Client: The target is an RNA polymerase sigma-70 region 4 domain-containing protein, or possibly one domain of it. The site is a helical surface of mixed charged and hydrophobic residues, and the binder is an antibody Fv.

Target: MTKKKLKQHGALKREIDLIDKKLDQLYDRQKNIPTVLGKVKGSSPEFPYIETRPTVYMDEPGESDQIKKLIRMKTSRKITAMGAVLEIEEFIAAIPDSTARQIFEMTFLEEKKQQEVADQVGYSRSRISQIISEYLKD

Starting Fv: VH: EVQLVQSGAEVKKPGSSVKVSCKASGGDSGNLIISWVRQAPGQGLEWMGVIDTGIDLINYAQKFQGRVTITADESTSTAYMELSSLRSEDTAVYYCARLSPPSGSIAYWGQGTLVTVSS VL: NFMLTQPHSVSESPGKTVTISCTRSSGSFRSLFVQWYQQRPGSAPTTVIYEYKKRPSGVPDRFSGSIDSSSNSASLTISGLKTEDEADYYCQSSDYEAFTSVFGGGTKLTVL

In silico complex, binder last:
């Protein structure tokens, strides 16, 4: 586990929330796909041509398929992001030292500034950085 | 405020078919995503299948493949489950449940429909 | 092709905490579509946890969910047990790519 990966937790969670909103919008758009007016030449032989031909209503081709493709892509991205969030949360939960675990939670899950973390646990900022470095590879 | 109202209890003979309806009302008008789940007397929940009208998806549990047909009518917000070649072990309460996009979790359950298969 | 195994029953005293396990026989819970349902006698099930840890509106925060990847298990934890929590509890794992779902066998919670 690297510091760079741990710092992605907040961004990943915000991405998941944004994906959820976009999926809601895409499902609403699919229900509201405008009917495309398809013209079928009717049996009226009259000239000049007036709108005597029957009008056939159909969904816009391509937009419906594009919306379904986007839904599947966003769902797949959501699954990937959720997996990364779980990996980060499991790493932090597995930290055996209670104080070290609380430092990781405040820093990376709650996104608190290092001074605020230091104030809450009663350590210096440099001690916070030292503790974080003890549990990380790289 | 989403509600799922199912058709009433049915008594069926072995070898016949049953068709249970599930009407969704209230809440936002999203795509109709309905899962069907049954519960035999004194037993647990058993997943039967799902329909997602938004992506034109129908999928069945392998156990019911070939006997179950799940359909939906988006214009009436109603899903249907038909189970054919009924046996006495198909006696159960049949539930519909509306899945919530995008998570696909079951958000709302119908009241259940008792289907009794007896001679 | 996987099974979800739950204990048949658990019991605990009012005010205490109980954890109900749900172990997946093959594959991983990494899709994270794990739900927990409460079913009181004679009633339809209700959702208490979805997406392994999220609570629907109206579900008290004393209900929590988690996944342990090392044991390939999900857990429902109920703290501050009340007599009204006496019910059957089912886990469900959904595969959003294969569009399949499986229920656990259920756990009867008794509050003594």
């Amino acid at each position: 586990m690297t510091k760079k990966k741990l710092k992605q937790h907040g961004a990943l969670k915000r991405e998941i929330d944004l994906i959820d909103k976009k999926l809601d919008q895409l499902y609403d758009r699919q229900k509201n796909i405008p009917t495309v007016l398809g013209k079928v030449k009717g049996s009226s032989p009259e000239f000049p041509y007036i709108e005597t031909r029957p009008t056939v209503y159909m969904d816009e081709p391509g937009e419906s398929d594009q919306i379904k493709k986007l839904i599947r892509m966003k769902t797949s991205r959501k699954i990937t992001a959720m997996g990364a969030v779980l990996e980060i949360e499991e790493f932090i939960a597995a930290i055996p030292d209670s104080t070290a675990r609380q430092i990781f939670e405040m820093t990376f899950l709650e996104e608190k500034k290092q001074q605020e973390v230091a104030d809450q646990v009663g350590y210096s900022r440099s001690r916070i950085s030292q503790i974080i470095s003890e549990y990380l590879k790289d | 405020e989403v509600q799922l109202v199912q058709s009433g209890a049915e008594v069926k003979k072995p070898g016949s078919s049953v068709k249970v309806s599930c009407k969704a009302s209230g809440g936002d008008s999203g795509n109709l995503i309905i899962s069907w789940v049954r519960q035999a007397p004194g037993q647990g929940l058993e997943w039967m299948g799902v329909i997602d009208t938004g992506i034109d998806l129908i999928n069945y549990a392998q156990k019911f493949q070939g006997r179950v047909t799940i359909t939906a009518d988006e214009s009436t917000s109603t899903a249907y489950m038909e189970l054919s070649s009924l046996r006495s072990e198909d006696t159960a309460v049949y539930y519909c449940a509306r899945l919530s996009p995008p998570s696909g979790s079951i958000a709302y359950w119908g009241q259940g429909t008792l289907v009794t298969v007896s001679s | 092709n996987f099974m979800l195994t739950q204990p048949h029953s658990v019991s605990e005293s009012p005010g205490k905490t109980v954890t109900i396990s749900c172990t997946r026989s093959s594959g991983s819970f990494r899709s994270l579509f794990v739900q927990w349902y409460q079913q009181r006698p004679g009633s339809a099930p209700t959702t208490v946890i979805y997406e392994y840890k999220k609570r629907p509106s109206g579900v008290p925060d004393r209900f929590s969910g988690s996944i342990d990847s090392s044991s390939n298990s999900a857990s429902l934890t109920i703290s501050g047990l009340k007599t009204e929590d006496e019910a059957d509890y089912y886990c469900q794992s959904s595969d959003y790519e294969a569009f399949t779902s499986v229920f656990g066998g259920g756990t009867k919670l008794t509050v003594l």

Consultant: Every structure and binding outcome here is computed, and none is measured. Numbering is sequential along each chain. Binder residues carry HC or LC for the heavy or light chain, and unprefixed residues are the target's.

Client: What does the first step, LC Y52F, do to complex formation?

Consultant: It is predicted to be disfavoured. The CDR-L2 tyrosine rests against target L86, and the variant has no reliable pose. Only the hydroxyl is removed, so that contact alone doesn't explain the loss.

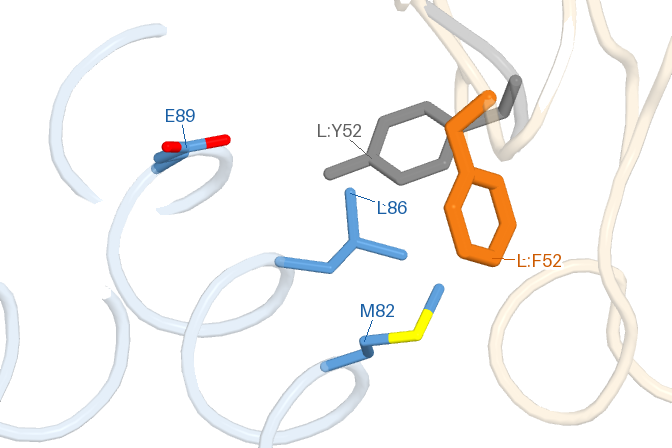
LC Y52F overlaid on the baseline pose near target M82, L86 and E89, with the old side chain gray, the new orange and target residues blue. In every panel, a dashed line is a polar contact in that particular model; a bond that most other predictions lack is treated as absent in the text.

Client: Does LC E51S strengthen, weaken or preserve binding?

Consultant: Weakens, by this estimate. This CDR-L2 glutamate forms a salt bridge with target K78 and lies against M82. The serine variant cannot be placed confidently, plausibly because a short, neutral side chain cannot supply the charge pair.

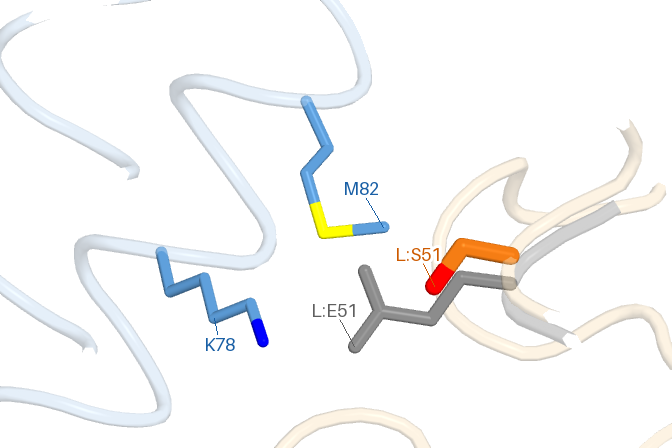
LC E51S overlaid on the baseline pose, with target K78 and M82.

Client: Is HC L57I a gain-of-affinity substitution?

Consultant: Yes, predicted affinity improves, and this becomes the baseline. The CDR-H2 leucine has no steady contact, while isoleucine grazes target R72. Elsewhere, HC N31 gains a hydrogen bond to the Y27 backbone and contact with Q30, and HC I33 meets Y27. Branching nearer the backbone may help seat the neighbouring loop.

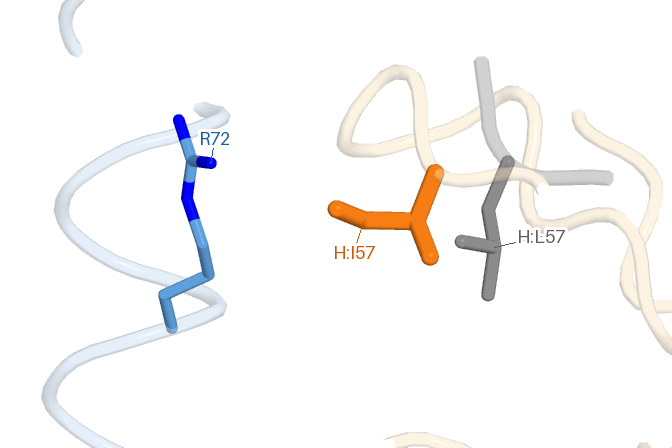
HC L57I beside target R72.

Client: How does LC Y96F affect complex formation?

Consultant: It is predicted to be disfavoured. The CDR-L3 tyrosine brushes target T75 and I79. Phenylalanine brushes only T75, and HC N31 loses its Q30 contact. The hydroxyl may help position the ring.

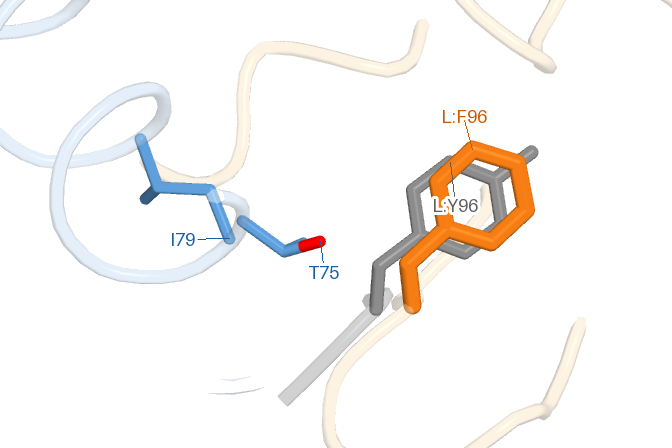
LC Y96F with target T75 and I79.

Client: What is your best estimate for HC N31Q?

Consultant: Binding is roughly preserved, by this estimate, and the baseline keeps asparagine. In CDR-H1, glutamine still lies against target Y27 but loses the backbone hydrogen bond and the Q30 contact, suggesting that neither is essential.

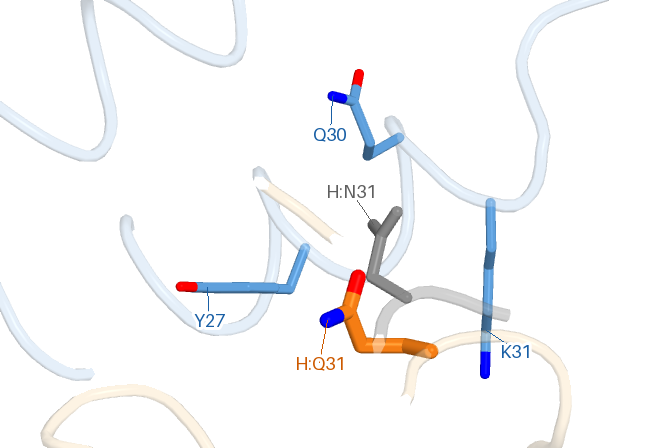
HC N31Q with target Y27, Q30 and K31.

Client: Does LC F33D raise affinity?

Consultant: No, predicted affinity falls sharply. The CDR-L1 phenylalanine covers target I79 and M82, and no dependable pose emerges with aspartate. Burying a charge against that hydrophobic patch is probably costly.

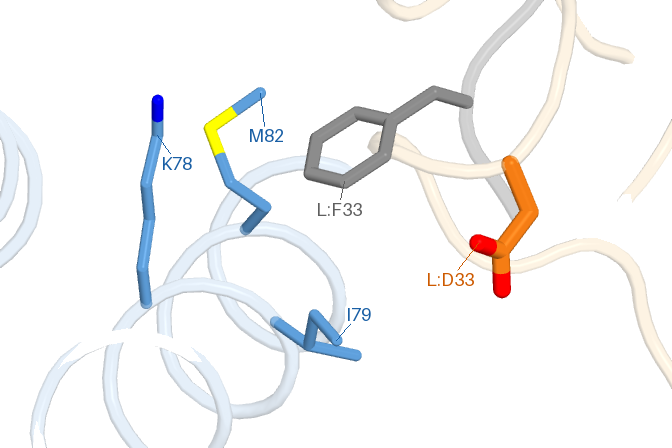
LC F33D with target K78, I79 and M82.

Client: Predict the effect of LC E97I on complex formation.

Consultant: It is predicted to be strongly disfavoured. The CDR-L3 glutamate hydrogen-bonds to target S76 and leans on I79, while the variant's placement is uncertain. Isoleucine could offer packing but no side-chain hydrogen bond, so the polar tip appears important.

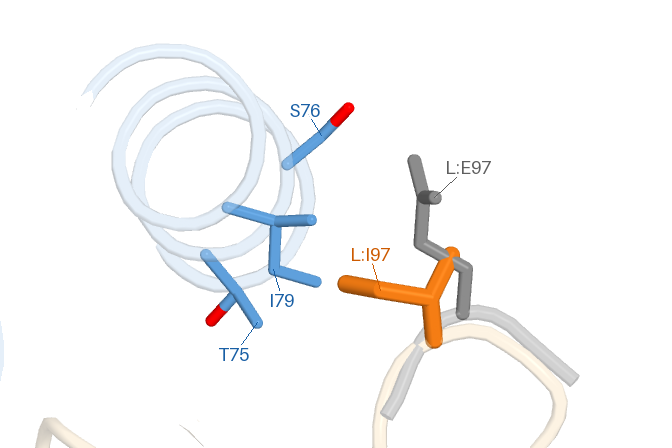
LC E97I overlaid on the baseline pose, with target T75, S76 and I79.

Client: Would HC P102S strengthen, weaken or preserve binding?

Consultant: Weakens it greatly, by this estimate. The proline only skims target D20 and K78, yet serine leaves no trustworthy pose. Such light contacts don't explain the loss; proline's rigid ring may hold CDR-H3 in shape.

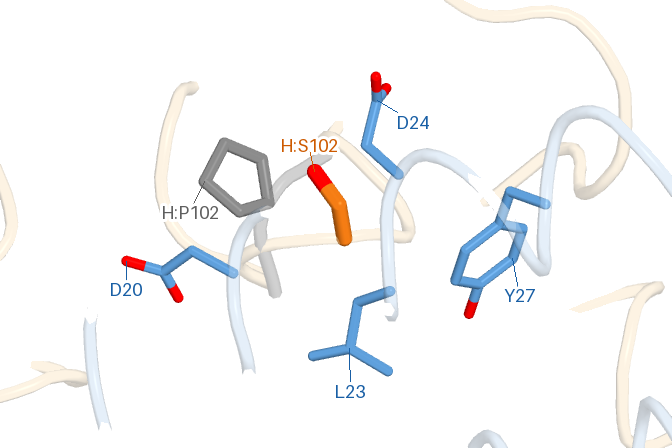
HC P102S overlaid on the baseline pose, with target D20, L23, D24 and Y27.

Client: Is HC P102N a gain in affinity?

Consultant: No, modelled affinity drops steeply. Proline's light contacts again give way to an uncertain pose. Asparagine and serine both free the backbone, which fits a role for proline in loop shape.

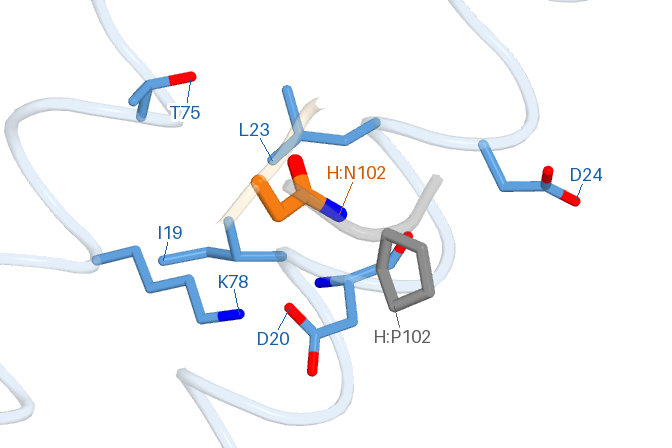
HC P102N overlaid on the baseline pose, near target D20, L23, D24 and K78.

Client: What happens to complex formation with HC D56E?

Consultant: It is predicted to be disfavoured. The CDR-H2 salt bridge to target K68 survives, but close packing with that lysine goes, as does HC N31's packing against Y27. The extra methylene probably disturbs the spacing.

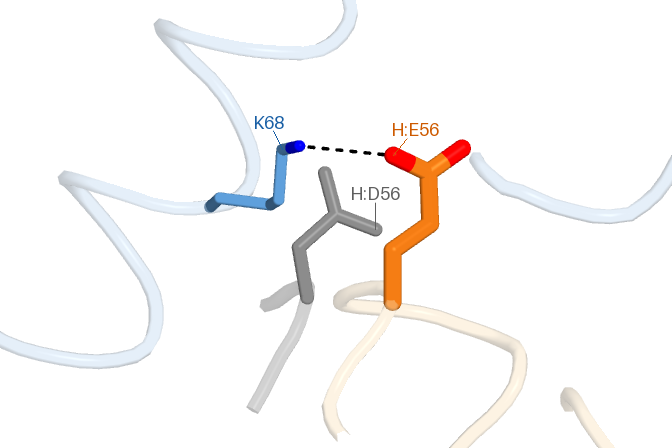
HC D56E beside target K68.

Client: What is your estimate for LC K53Y?

Consultant: Binding is expected to weaken. The CDR-L2 lysine pairs with target E89, despite the like charge of K13 nearby. Tyrosine instead lies on M82 and L86, and other LC aromatics gain contacts, but LC S69 loses a hydrogen bond to E90 and HC N31 loses its Q30 contact. The added packing apparently cannot repay those losses.

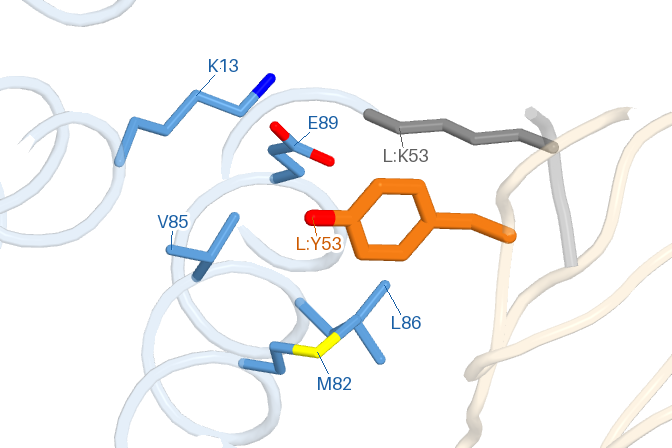
LC K53Y with target K13, M82, L86 and E89.

Client: Is LC R30G a gain-of-affinity substitution?

Consultant: Yes, computed affinity improves, and the baseline takes it on. Both residues only graze target I79, so contacts don't explain the gain. Glycine might let CDR-L1 adopt a more comfortable backbone shape.

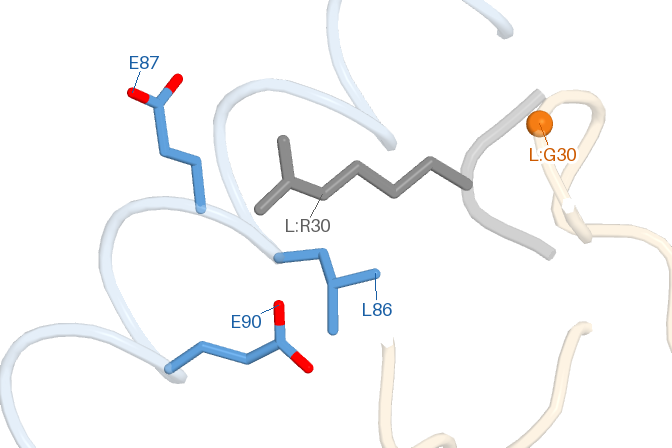
LC R30G with target L86, E87 and E90.

Client: How does complex formation respond to HC S105Y?

Consultant: It is predicted to be favoured, so this step is carried forward. The CDR-H3 serine lightly touches target K78, whereas tyrosine brushes Y27 and T75. HC P102 shifts its packing from D20 to Y27, and HC S103 settles against D20 and L23, though LC F33 loses M82. The benefit may come from reseating the loop.

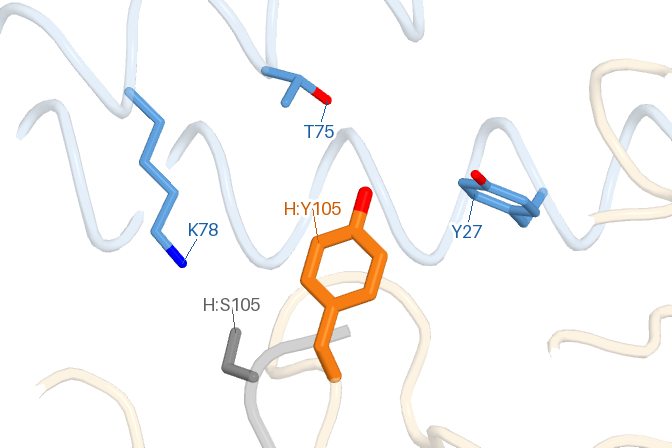
HC S105Y with target Y27, T75 and K78.

Client: Does HC N31E strengthen, weaken or preserve binding?

Consultant: Weakens it severely, by this estimate. Asparagine sits against target Y27 and bonds to its backbone, while glutamate yields no reliable pose. Since the similarly sized glutamine is tolerated on an earlier baseline, charge is the likely cause.

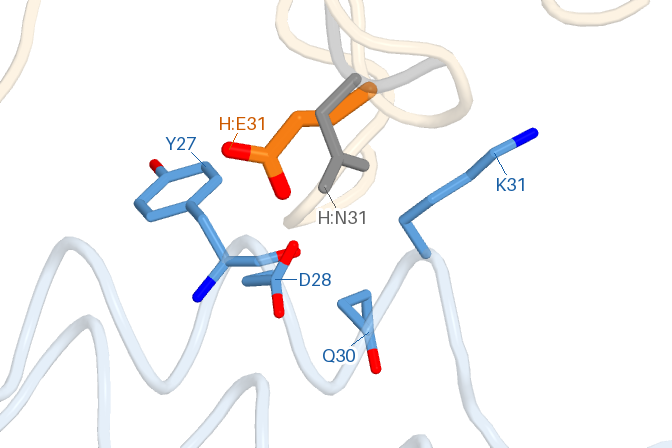
HC N31E overlaid on the baseline pose, with target Y27, D28, Q30 and K31.

Client: Does HC N31D improve affinity?

Consultant: No, predicted affinity is far lower, and the pose is again uncertain. Aspartate matches asparagine's size but lacks its amide donor for the Y27 backbone. Repulsion from nearby target D28 could account for both acids.

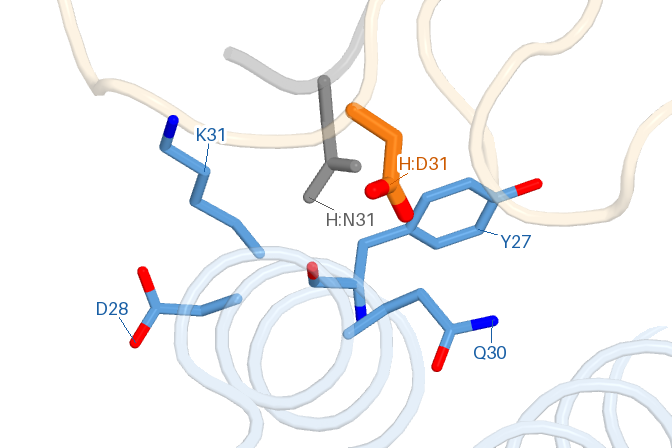
HC N31D overlaid on the baseline pose, with target Y27, D28, Q30 and K31.

Client: Predict the outcome of LC E97D.

Consultant: Complex formation is predicted to be disfavoured. Glutamate's hydrogen bond to target S76 and packing with S76 and I79 fade to glancing contacts with R72, S76 and I79. LC S31 also loses I79. Aspartate keeps the charge but seems too short.

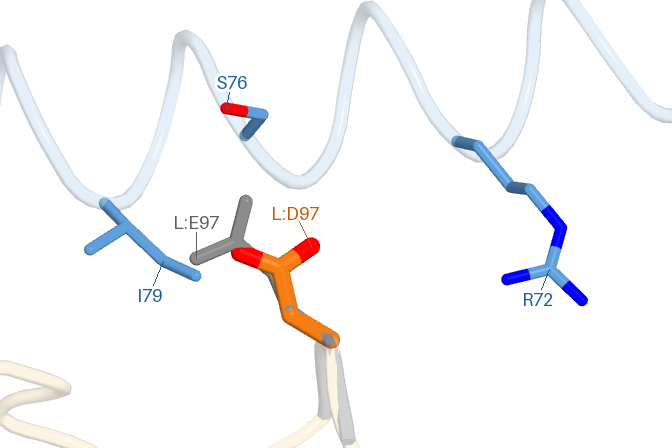
LC E97D with target R72, S76 and I79.

Client: And your estimate for HC I55L?

Consultant: Binding is expected to stay about the same, and the baseline keeps isoleucine. Either side chain in this CDR-H2 position nestles against target K68 and I71, so hydrophobic bulk seems to matter more than branching here.

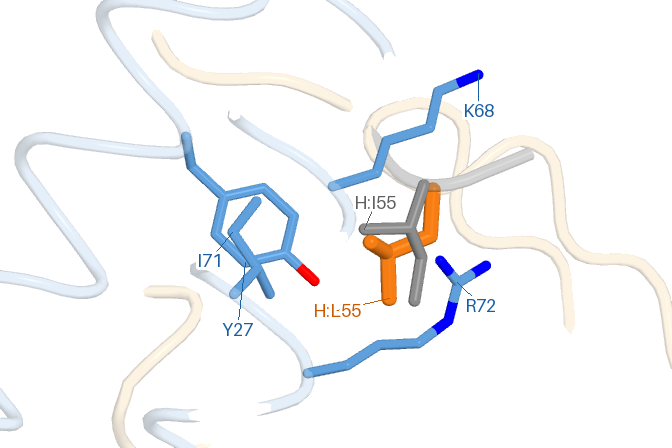
HC I55L with target Y27, K68, I71 and R72.

Client: Which design ranks best overall?

Consultant: The one combining HC L57I, HC S105Y and LC R30G, which is predicted to bind far better than the start.

Final Fv: VH: EVQLVQSGAEVKKPGSSVKVSCKASGGDSGNLIISWVRQAPGQGLEWMGVIDTGIDIINYAQKFQGRVTITADESTSTAYMELSSLRSEDTAVYYCARLSPPSGYIAYWGQGTLVTVSS VL: NFMLTQPHSVSESPGKTVTISCTRSSGSFGSLFVQWYQQRPGSAPTTVIYEYKKRPSGVPDRFSGSIDSSSNSASLTISGLKTEDEADYYCQSSDYEAFTSVFGGGTKLTVL

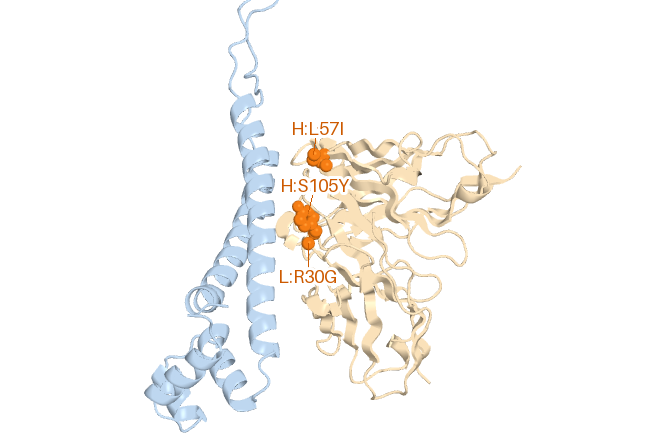
The final complex, with the target pale blue, the binder pale orange and side chains that differ from the start as orange spheres.

Client: What does this target want from a binder?

Consultant: The predictions favour hydrophobic contact bordered by polar groups of suitable length. Target Y27 is surrounded by HC N31, HC I33, HC D52 and HC P102, while HC S103 hydrogen-bonds to D24. The strip of I79, M82 and L86 takes LC L32 and the aromatic LC F33. Around these, HC D56 pairs with K68, LC E51 with K78 and LC K53 with E89, and LC E97 reaches S76.

They also favour isoleucine at HC 57, tyrosine at HC 105 and glycine at LC 30. Either neutral amide serves at HC 31, and either isoleucine or leucine at HC 55. They argue against acids at HC 31, aspartate at LC 33, small polar replacements for HC P102, and removing the hydroxyl from LC Y52 or LC Y96. Giving up the CDR-L2 salt bridges also ranks worse, as does changing the length of HC D56 or LC E97, even with the charge intact.